The target is a bacterial nucleotidyltransferase family protein.

Target sequence: MSEPKLRPEFRDVLSEFINGKVEFLVVGAHAMAAHRQPRYTQDLDLWVRPVSENAERVWRALAQFGAPLNDLNITREDFCKPSNVIQVGLPPGRIDVICSITGVDFDEAWPNRIQVEVDGLVVPILGREQLIQNKQSTGRPKDQIDVELLTQPPQPPK

Starting binder: MSAREKLKEKVRELISALKIGESVIFIDKDGYEHEVIAKPIIEDSPEDEPTKKLELQSPSPSGWPVSIRSTDDENIVDVVTRILLGEKEQ

This is the structural model for those sequences.
Amino acid sequence: MSEPKLRPEFRDVLSEFINGKVEFLVVGAHAMAAHRQPRYTQDLDLWVRPVSENAERVWRALAQFGAPLNDLNITREDFCKPSNVIQVGLPPGRIDVICSITGVDFDEAWPNRIQVEVDGLVVPILGREQLIQNKQSTGRPKDQIDVELLTQPPQPPK
Amino acid sequence: MSAREKLKEKVRELISALKIGESVIFIDKDGYEHEVIAKPIIEDSPEDEPTKKLELQSPSPSGWPVSIRSTDDENIVDVVTRILLGEKEQ
């Protein structure tokens, strides 16, 4: 049985971000899966560095992906605003482009990222320690459960 | 004050009046409806005062839904103002 593949839309947006040299990190549920056993079918969360040079790359990569940014008059500057999340699509398969996450700075996270090969792409993913820091800082009970999972010894896949 | 600044101030007034669970609809030059909804940031957190985020939902004639949400109201005010003025990136 072949390994699970990314949803087509996820592979396409990741390919455009990588080809466009966007500085980004996969966070959230897919980052959790990369550090533990995979969970199926979650929205894709992409944390982007919120600076002008990168915002240009993000905007162009989303446009190449086919996201209709002009329908909302979304500008490059909107990706420079840490408080913003731009959402493309609907669940399942929604893509969230996130300009900040709680408790972690992008400059701290970037050198500690892991690189995971999936579906022919080398995908940058938030490092384990930064994922723990992020989850610890949100205050949500579900995130505390994830911290416990991340700090346990790995278990064999079933 | 410029026409842009007057429009922006009116947008800000309407958006700042929203309480959690409320929304306001803006109609653009082409007749499309754009809805700004005030949603809670942390539903499970015990807090003395409610906190909110704003989510702008717009029609997407090209088929892919796109939305923007923010905890900084001014960022949503700016997007709505650009929509109503018809301003687009090149």

All structures here are computer models, and every effect on binding is predicted from them rather than measured.

What does R69K/R82M do to the starting binder, our first reference? Predicted binding is greatly reduced. In strand 4, Lys69 keeps the backbone hydrogen bond to target Val85. In helix 2, Met82 still lies against target Thr75 but loses arginine's salt bridge to target Asp78 and hydrogen bonds to target Asn73. Those polar losses are a plausible cause, though the two changes cannot be separated.

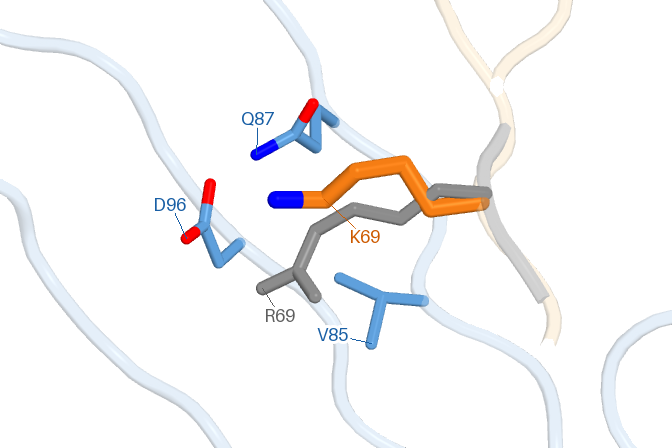
R69K with target Val85, Gln87 and Asp96, showing the old side chain in gray, the new in orange and target residues in blue. These views use one predicted model apiece and draw its polar contacts as dashes; the discussion ignores those that don't recur across predictions.

How does L56K/P65Y fare? It ranks better and becomes the reference. Tyr65, in strand 4, keeps proline's backbone bond to target Gly89, while its larger ring reaches target Gln87 and Arg94 and it hydrogen-bonds to the former. Position 56, in strand 3, only grazes the target before and after, so tyrosine seems the likelier contributor.

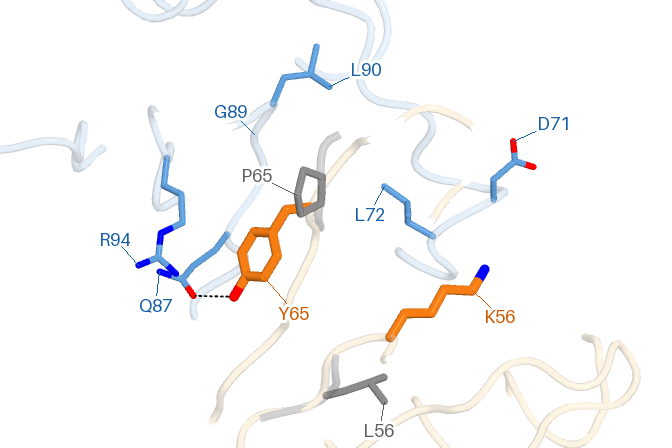
P65Y and L56K with target Asp71, Leu72, Gln87, Gly89, Leu90 and Arg94.

What follows from S16E/R69S? Predicted binding is essentially unchanged, and the reference stays. Position 16, in helix 1, has no lasting target contact either way. Ser69 gives up arginine's packing against target Val85 but keeps the backbone bond, suggesting that the long side chain adds little in this reference.

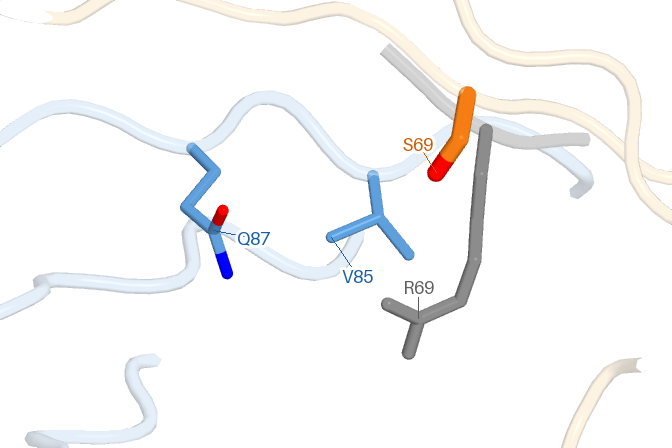
R69S beside target Val85 and Gln87.

And W64R/Y65L? This round ranks about level and is not carried forward. The binder's loop residue Trp64 spreads over target Phe65 through Pro68, Gly89 and Leu90, whereas arginine meets target Phe65 and Val88. Binder Leu65 keeps the backbone bond and trades target Gln87 and Arg94 for Leu90. The new packing may offset what is lost.

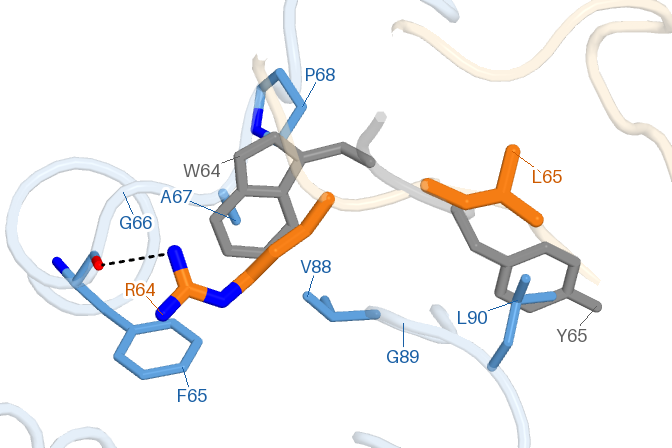
W64R and Y65L with target Phe65 through Pro68 and Val88 through Leu90.

What would you expect of G63A/R82A? It is predicted to destabilize the complex. Loop position 63 skims the target with either residue. Ala82 is too short to reproduce arginine's bonds to target Asn73 and Asp78 or its packing against target Thr75, which may account for the decline.

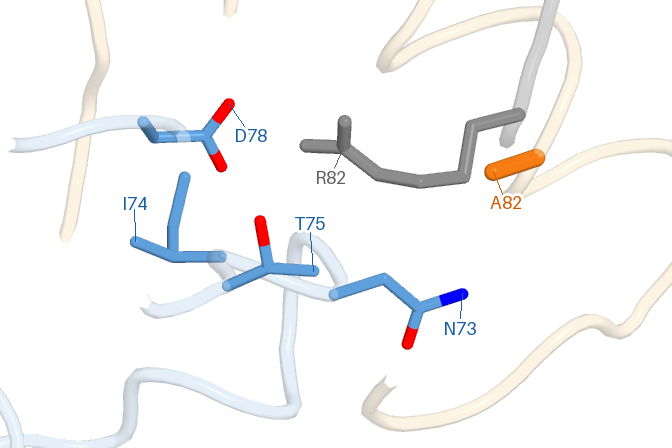
R82A with target Asn73, Ile74, Thr75 and Asp78.

Where does D44E/S67N land? Predicted binding is about the same, so we keep the reference. Neither acid at loop position 44 settles against the target. In strand 4, Asn67 retains the backbone bond to target Gln87 and replaces serine's additional hydrogen bond to that residue with packing. The pairing of the two strands survives, which perhaps makes this an even trade.

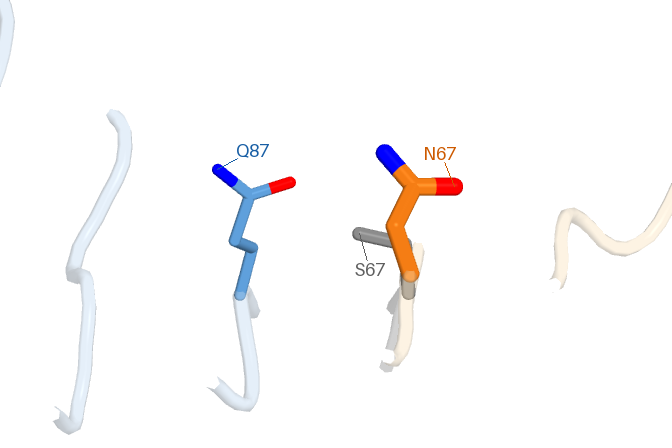
S67N beside target Gln87.

What happens with R82L/I83T? The design ranks far worse. In the reference, these helix 2 neighbours both meet target Asn73, and Arg82 pairs with target Asp78. Leucine cannot supply that charge, but the variant cannot be placed reliably on the target, so its contacts are unknown.

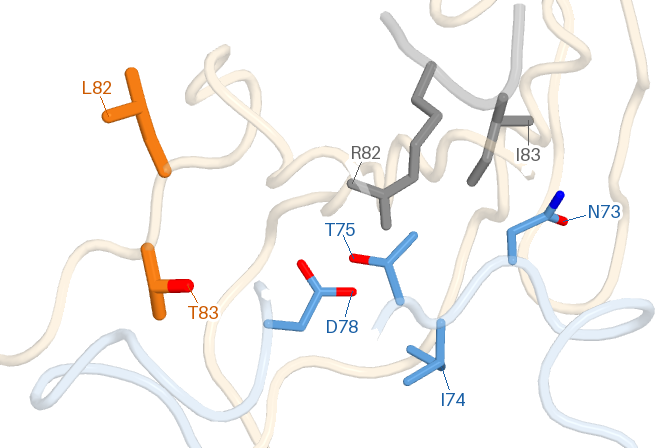
R82L and I83T, laid onto the reference's pose, with target Asn73, Ile74, Thr75 and Asp78.

What about D44S/P46Y? Predicted binding is improved, and both loop changes join the reference. Pro46 has no lasting contact, but Tyr46 rests against target Val27, Asp45, Ile98 and Ile101 and hydrogen-bonds to that aspartate. A ring tipped with a hydroxyl seems well suited to a greasy patch with an acid at its edge. Ser44 just brushes target Arg140, where aspartate had no steady partner. Elsewhere, binder Lys56 gains a salt bridge to target Asp71, so the benefit may be spread over several sites.

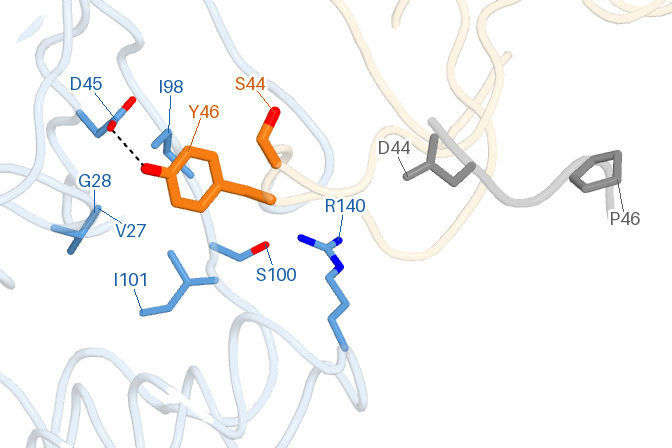
P46Y and D44S, with the old binder laid onto the new pose, near target Val27, Asp45, Ile98, Ile101 and Arg140.

How does R69M/V79Y compare with this reference? It is expected to reduce affinity. Binder Arg69 now forms a salt bridge with target Asp96, which neutral methionine cannot make, although it keeps the contacts with target Val85. In helix 2, Val79 hardly reaches the target, while tyrosine bonds to the backbone of target Leu72 and lies against Asn73 and Ile74. These gains apparently fail to cover the lost bridge and Tyr46's separation from target Val27 and Asp45.

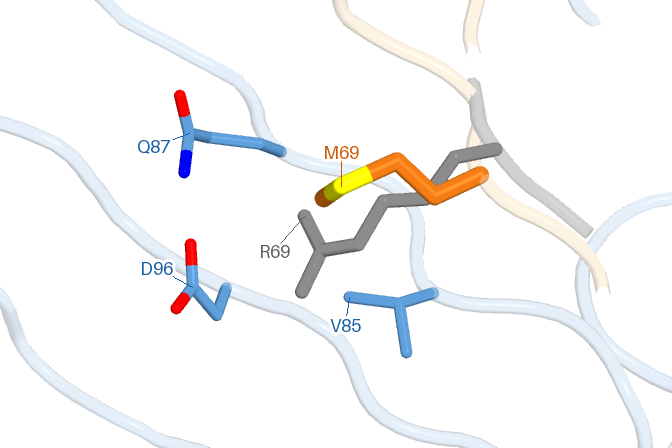
R69M with target Val85, Gln87 and Asp96.

What is your guess for R82W/K88E? Predicted binding is sharply reduced. Tryptophan offers bulk but no charge to pair with target Asp78, and the second change reverses the charge of a loop residue that only grazes target Asn73. No dependable bound arrangement emerges, so the missing arginine is a suspect on the strength of earlier rounds alone.

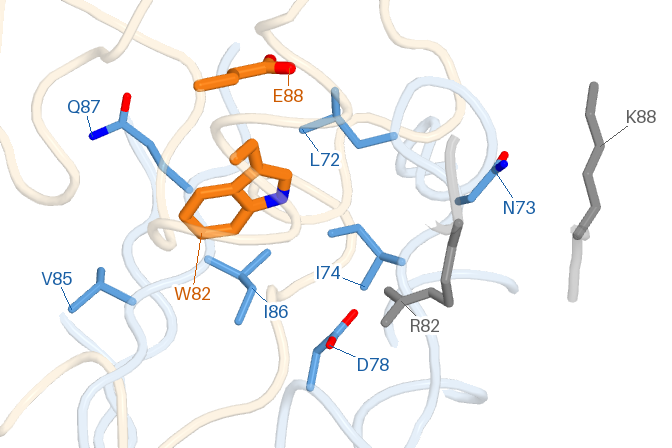
R82W and K88E, laid onto the reference's pose, with target Leu72 through Ile74, Asp78 and Val85 through Gln87.

What comes of S67H/E87Q? It ranks much worse than the reference. His67 keeps the backbone bond to target Gln87, and the binder's own position 87, in a loop, keeps its backbone bond to target Asn73. The local contacts therefore do not explain the result. Farther away, Tyr46 loses target Val27 and Asp45, which could reflect a shift in how the binder sits.

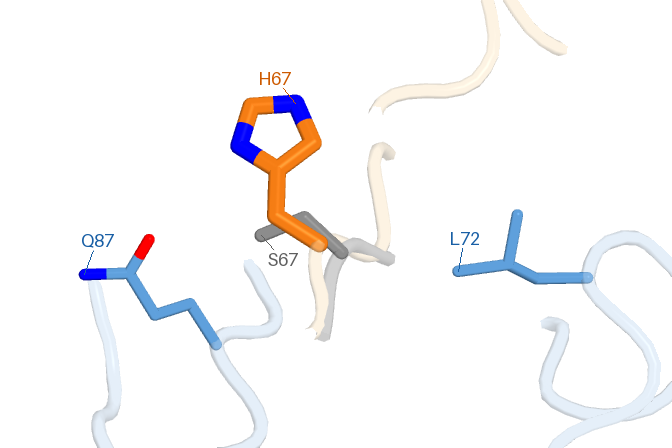
S67H with target Leu72 and Gln87.

How does R69L/R82D turn out? The pair is predicted to destabilize the complex severely. Leu69 holds the backbone bond and leans on target Gln87, but the bridge to target Asp96 is gone. Asp82 makes no lasting contact, and its negative charge may be repelled by target Asp78. Two salt bridges vanish together, and Tyr46 again parts from target Val27 and Asp45.

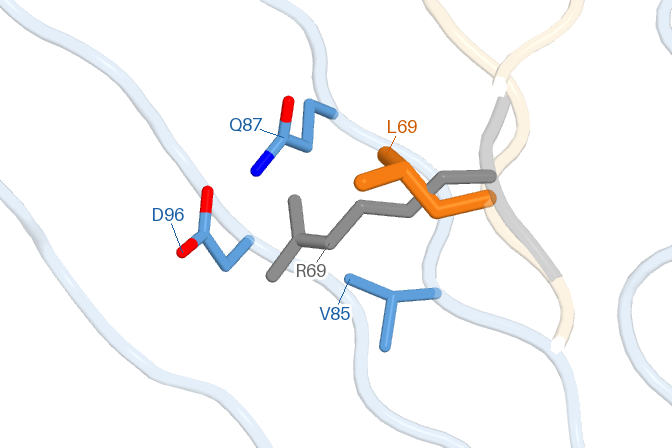
R69L with target Val85, Gln87 and Asp96.

What should we expect from Y65V/E89W? Predicted binding is reduced by a wide margin. Val65 keeps the backbone bond to target Gly89 and contact with Pro91 but no longer reaches target Gln87. In the binder's tail, Glu89 lies against target Trp59, Thr75 and Arg76 and forms a salt bridge with that arginine, whereas tryptophan finds no steady partner. Since leucine at 65 was tolerated in an earlier pair, losing the glutamate may matter more, though this round cannot settle it.

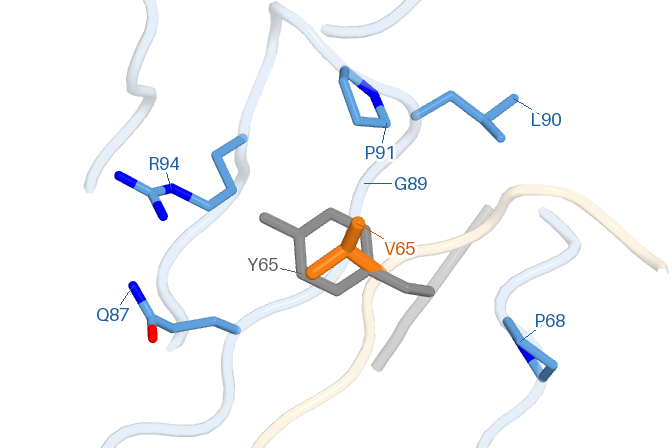
Y65V with target Pro68, Gln87, Gly89, Leu90, Pro91 and Arg94.

And S45G/N75R? It is expected to reduce affinity greatly. In helix 2, Asn75 nestles against target Lys81 and Asn84 and hydrogen-bonds to the latter. The longer arginine reaches instead for target Asn73 and Asp78. In the loop, Gly45 loses serine's backbone bond to target Arg140, and neighbouring Tyr46 loses part of its patch, perhaps because glycine loosens the chain. Arg75's new salt bridge evidently does not make up the difference.

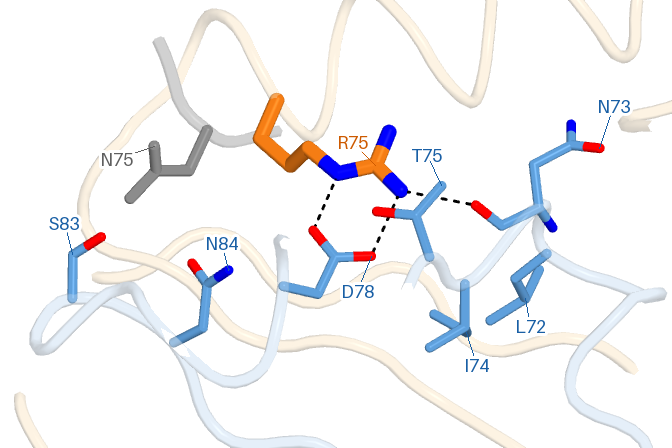
N75R with target Leu72 through Thr75, Asp78, Ser83 and Asn84.

Where does E55I/R69L stand? It ranks far worse. Glu55, in strand 3, only skims target Leu72, and isoleucine has no lasting contact. Leu69 retains just the backbone bond, without arginine's packing against target Val85 or its bridge to Asp96. That loss, together with Tyr46 leaving target Val27 and Asp45, offers a plausible explanation.

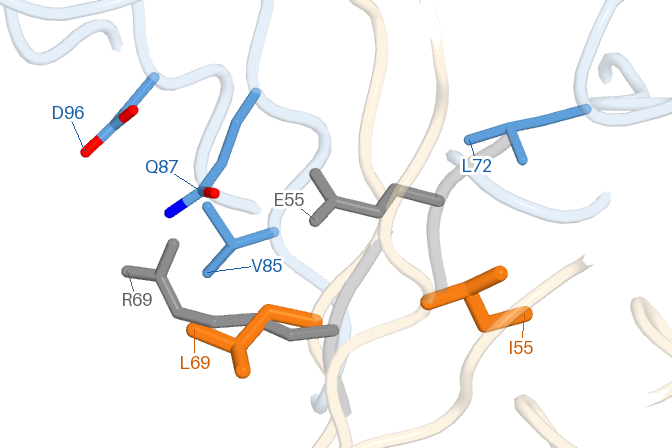
R69L and E55I with target Leu72, Val85, Gln87 and Asp96.

What does D48G/D72N bring? Predicted binding is heavily reduced. Both loop positions are peripheral: Asp48 grazes target Thr102 and glycine makes no steady contact, while position 72 brushes target Ser83 either way. Such faint contacts do not explain so large a drop. Tyr46 once more loses target Val27 and Asp45, so an indirect effect on its loop is possible.

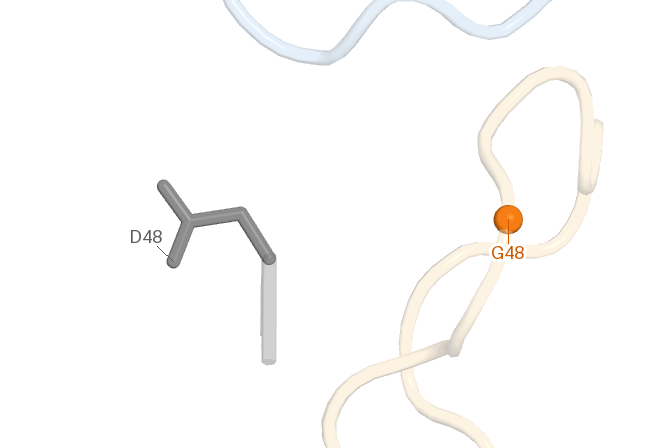
D48G, with the old binder laid onto the new pose and no target residue near enough to draw.

How would you place R69A/V79T? It is predicted to destabilize the complex strongly. Ala69 preserves the backbone bond but neither packs against target Val85 nor pairs with Asp96. Thr79, like valine, scarcely meets the target, and Tyr46 loses its hydrogen bond to target Asp45. Serine at 69 was tolerated before the bridge to Asp96 appeared, so arginine's value seems to depend on having that partner.

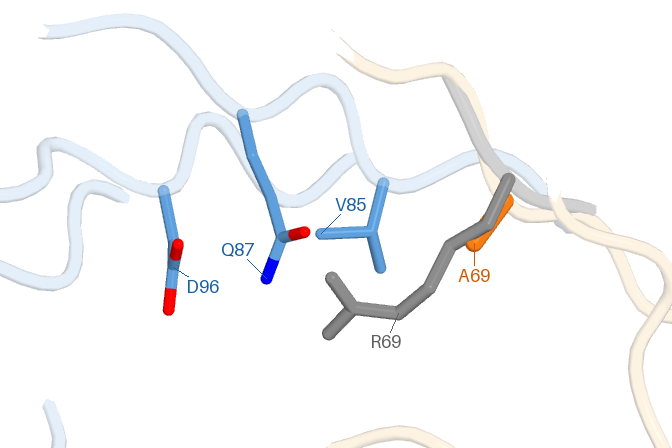
R69A with target Val85, Gln87 and Asp96.

What is the effect of Y46E/E55Q? The design ranks worse, and the reference stays. Position 55 grazes target Leu72 with either side chain. Glu46 keeps none of tyrosine's contacts, as one might expect of an acid offered a hydrophobic patch beside target Asp45. Binder Arg69 also loses its bridge to target Asp96, so the cost may extend beyond the loop.

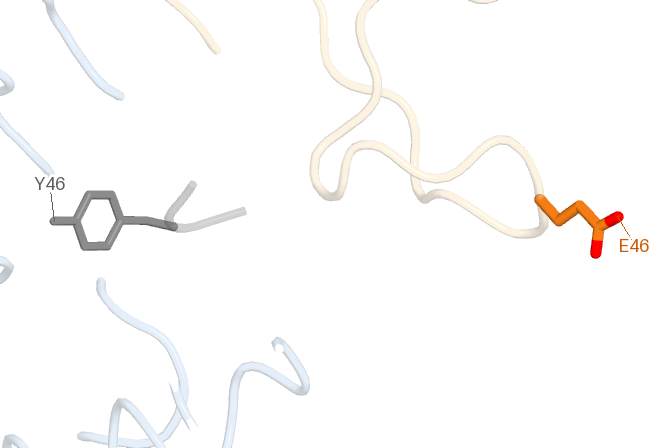
Y46E, with the old binder laid onto the new pose and no target residue close enough to show.

The best design overall carries D44S/P46Y/L56K/P65Y and ranks far better than the starting binder.

Final binder: MSAREKLKEKVRELISALKIGESVIFIDKDGYEHEVIAKPIIESSYEDEPTKKLEKQSPSPSGWYVSIRSTDDENIVDVVTRILLGEKEQ

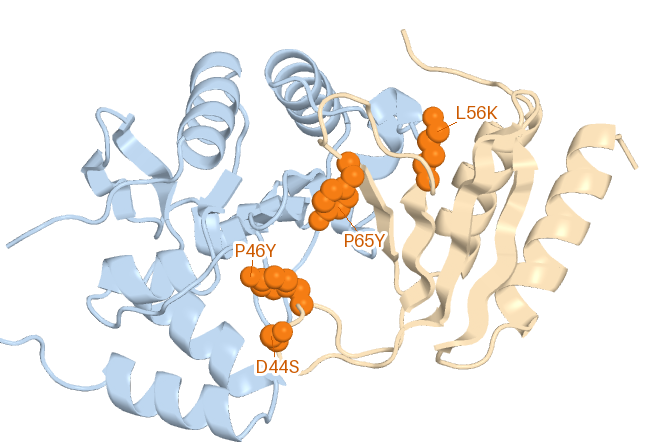
The final complex, with the target in pale blue, the binder in pale orange and the side chains that differ from the start as orange spheres.

So what does this target want from a binder? The predictions favor a strand whose backbone pairs with the target's, binder positions 65, 67 and 69 meeting target Gly89, Gln87 and Val85. Hydrophobic side chains surround that pairing: binder Trp64, Val66 and Ile68 cover target Phe65, Pro68, Leu72, Ile74 and Ile86. Tyrosine is favored at 46, and more tentatively at 65, each combining packing with a hydrogen bond, though each arrived alongside another change.

The predictions also favor matched charges, with binder Arg82 facing target Asp78, Arg69 facing Asp96, Lys56 facing Asp71 and Glu89 facing Arg76, and a compact polar residue at 75 for target Asn84. They argue against replacing Arg82, since every pair that does so ranks worse, and against removing Arg69 once its bridge has formed. They also advise caution with an acid at 46, glycines in that loop, histidine at 67 and tryptophan at 89.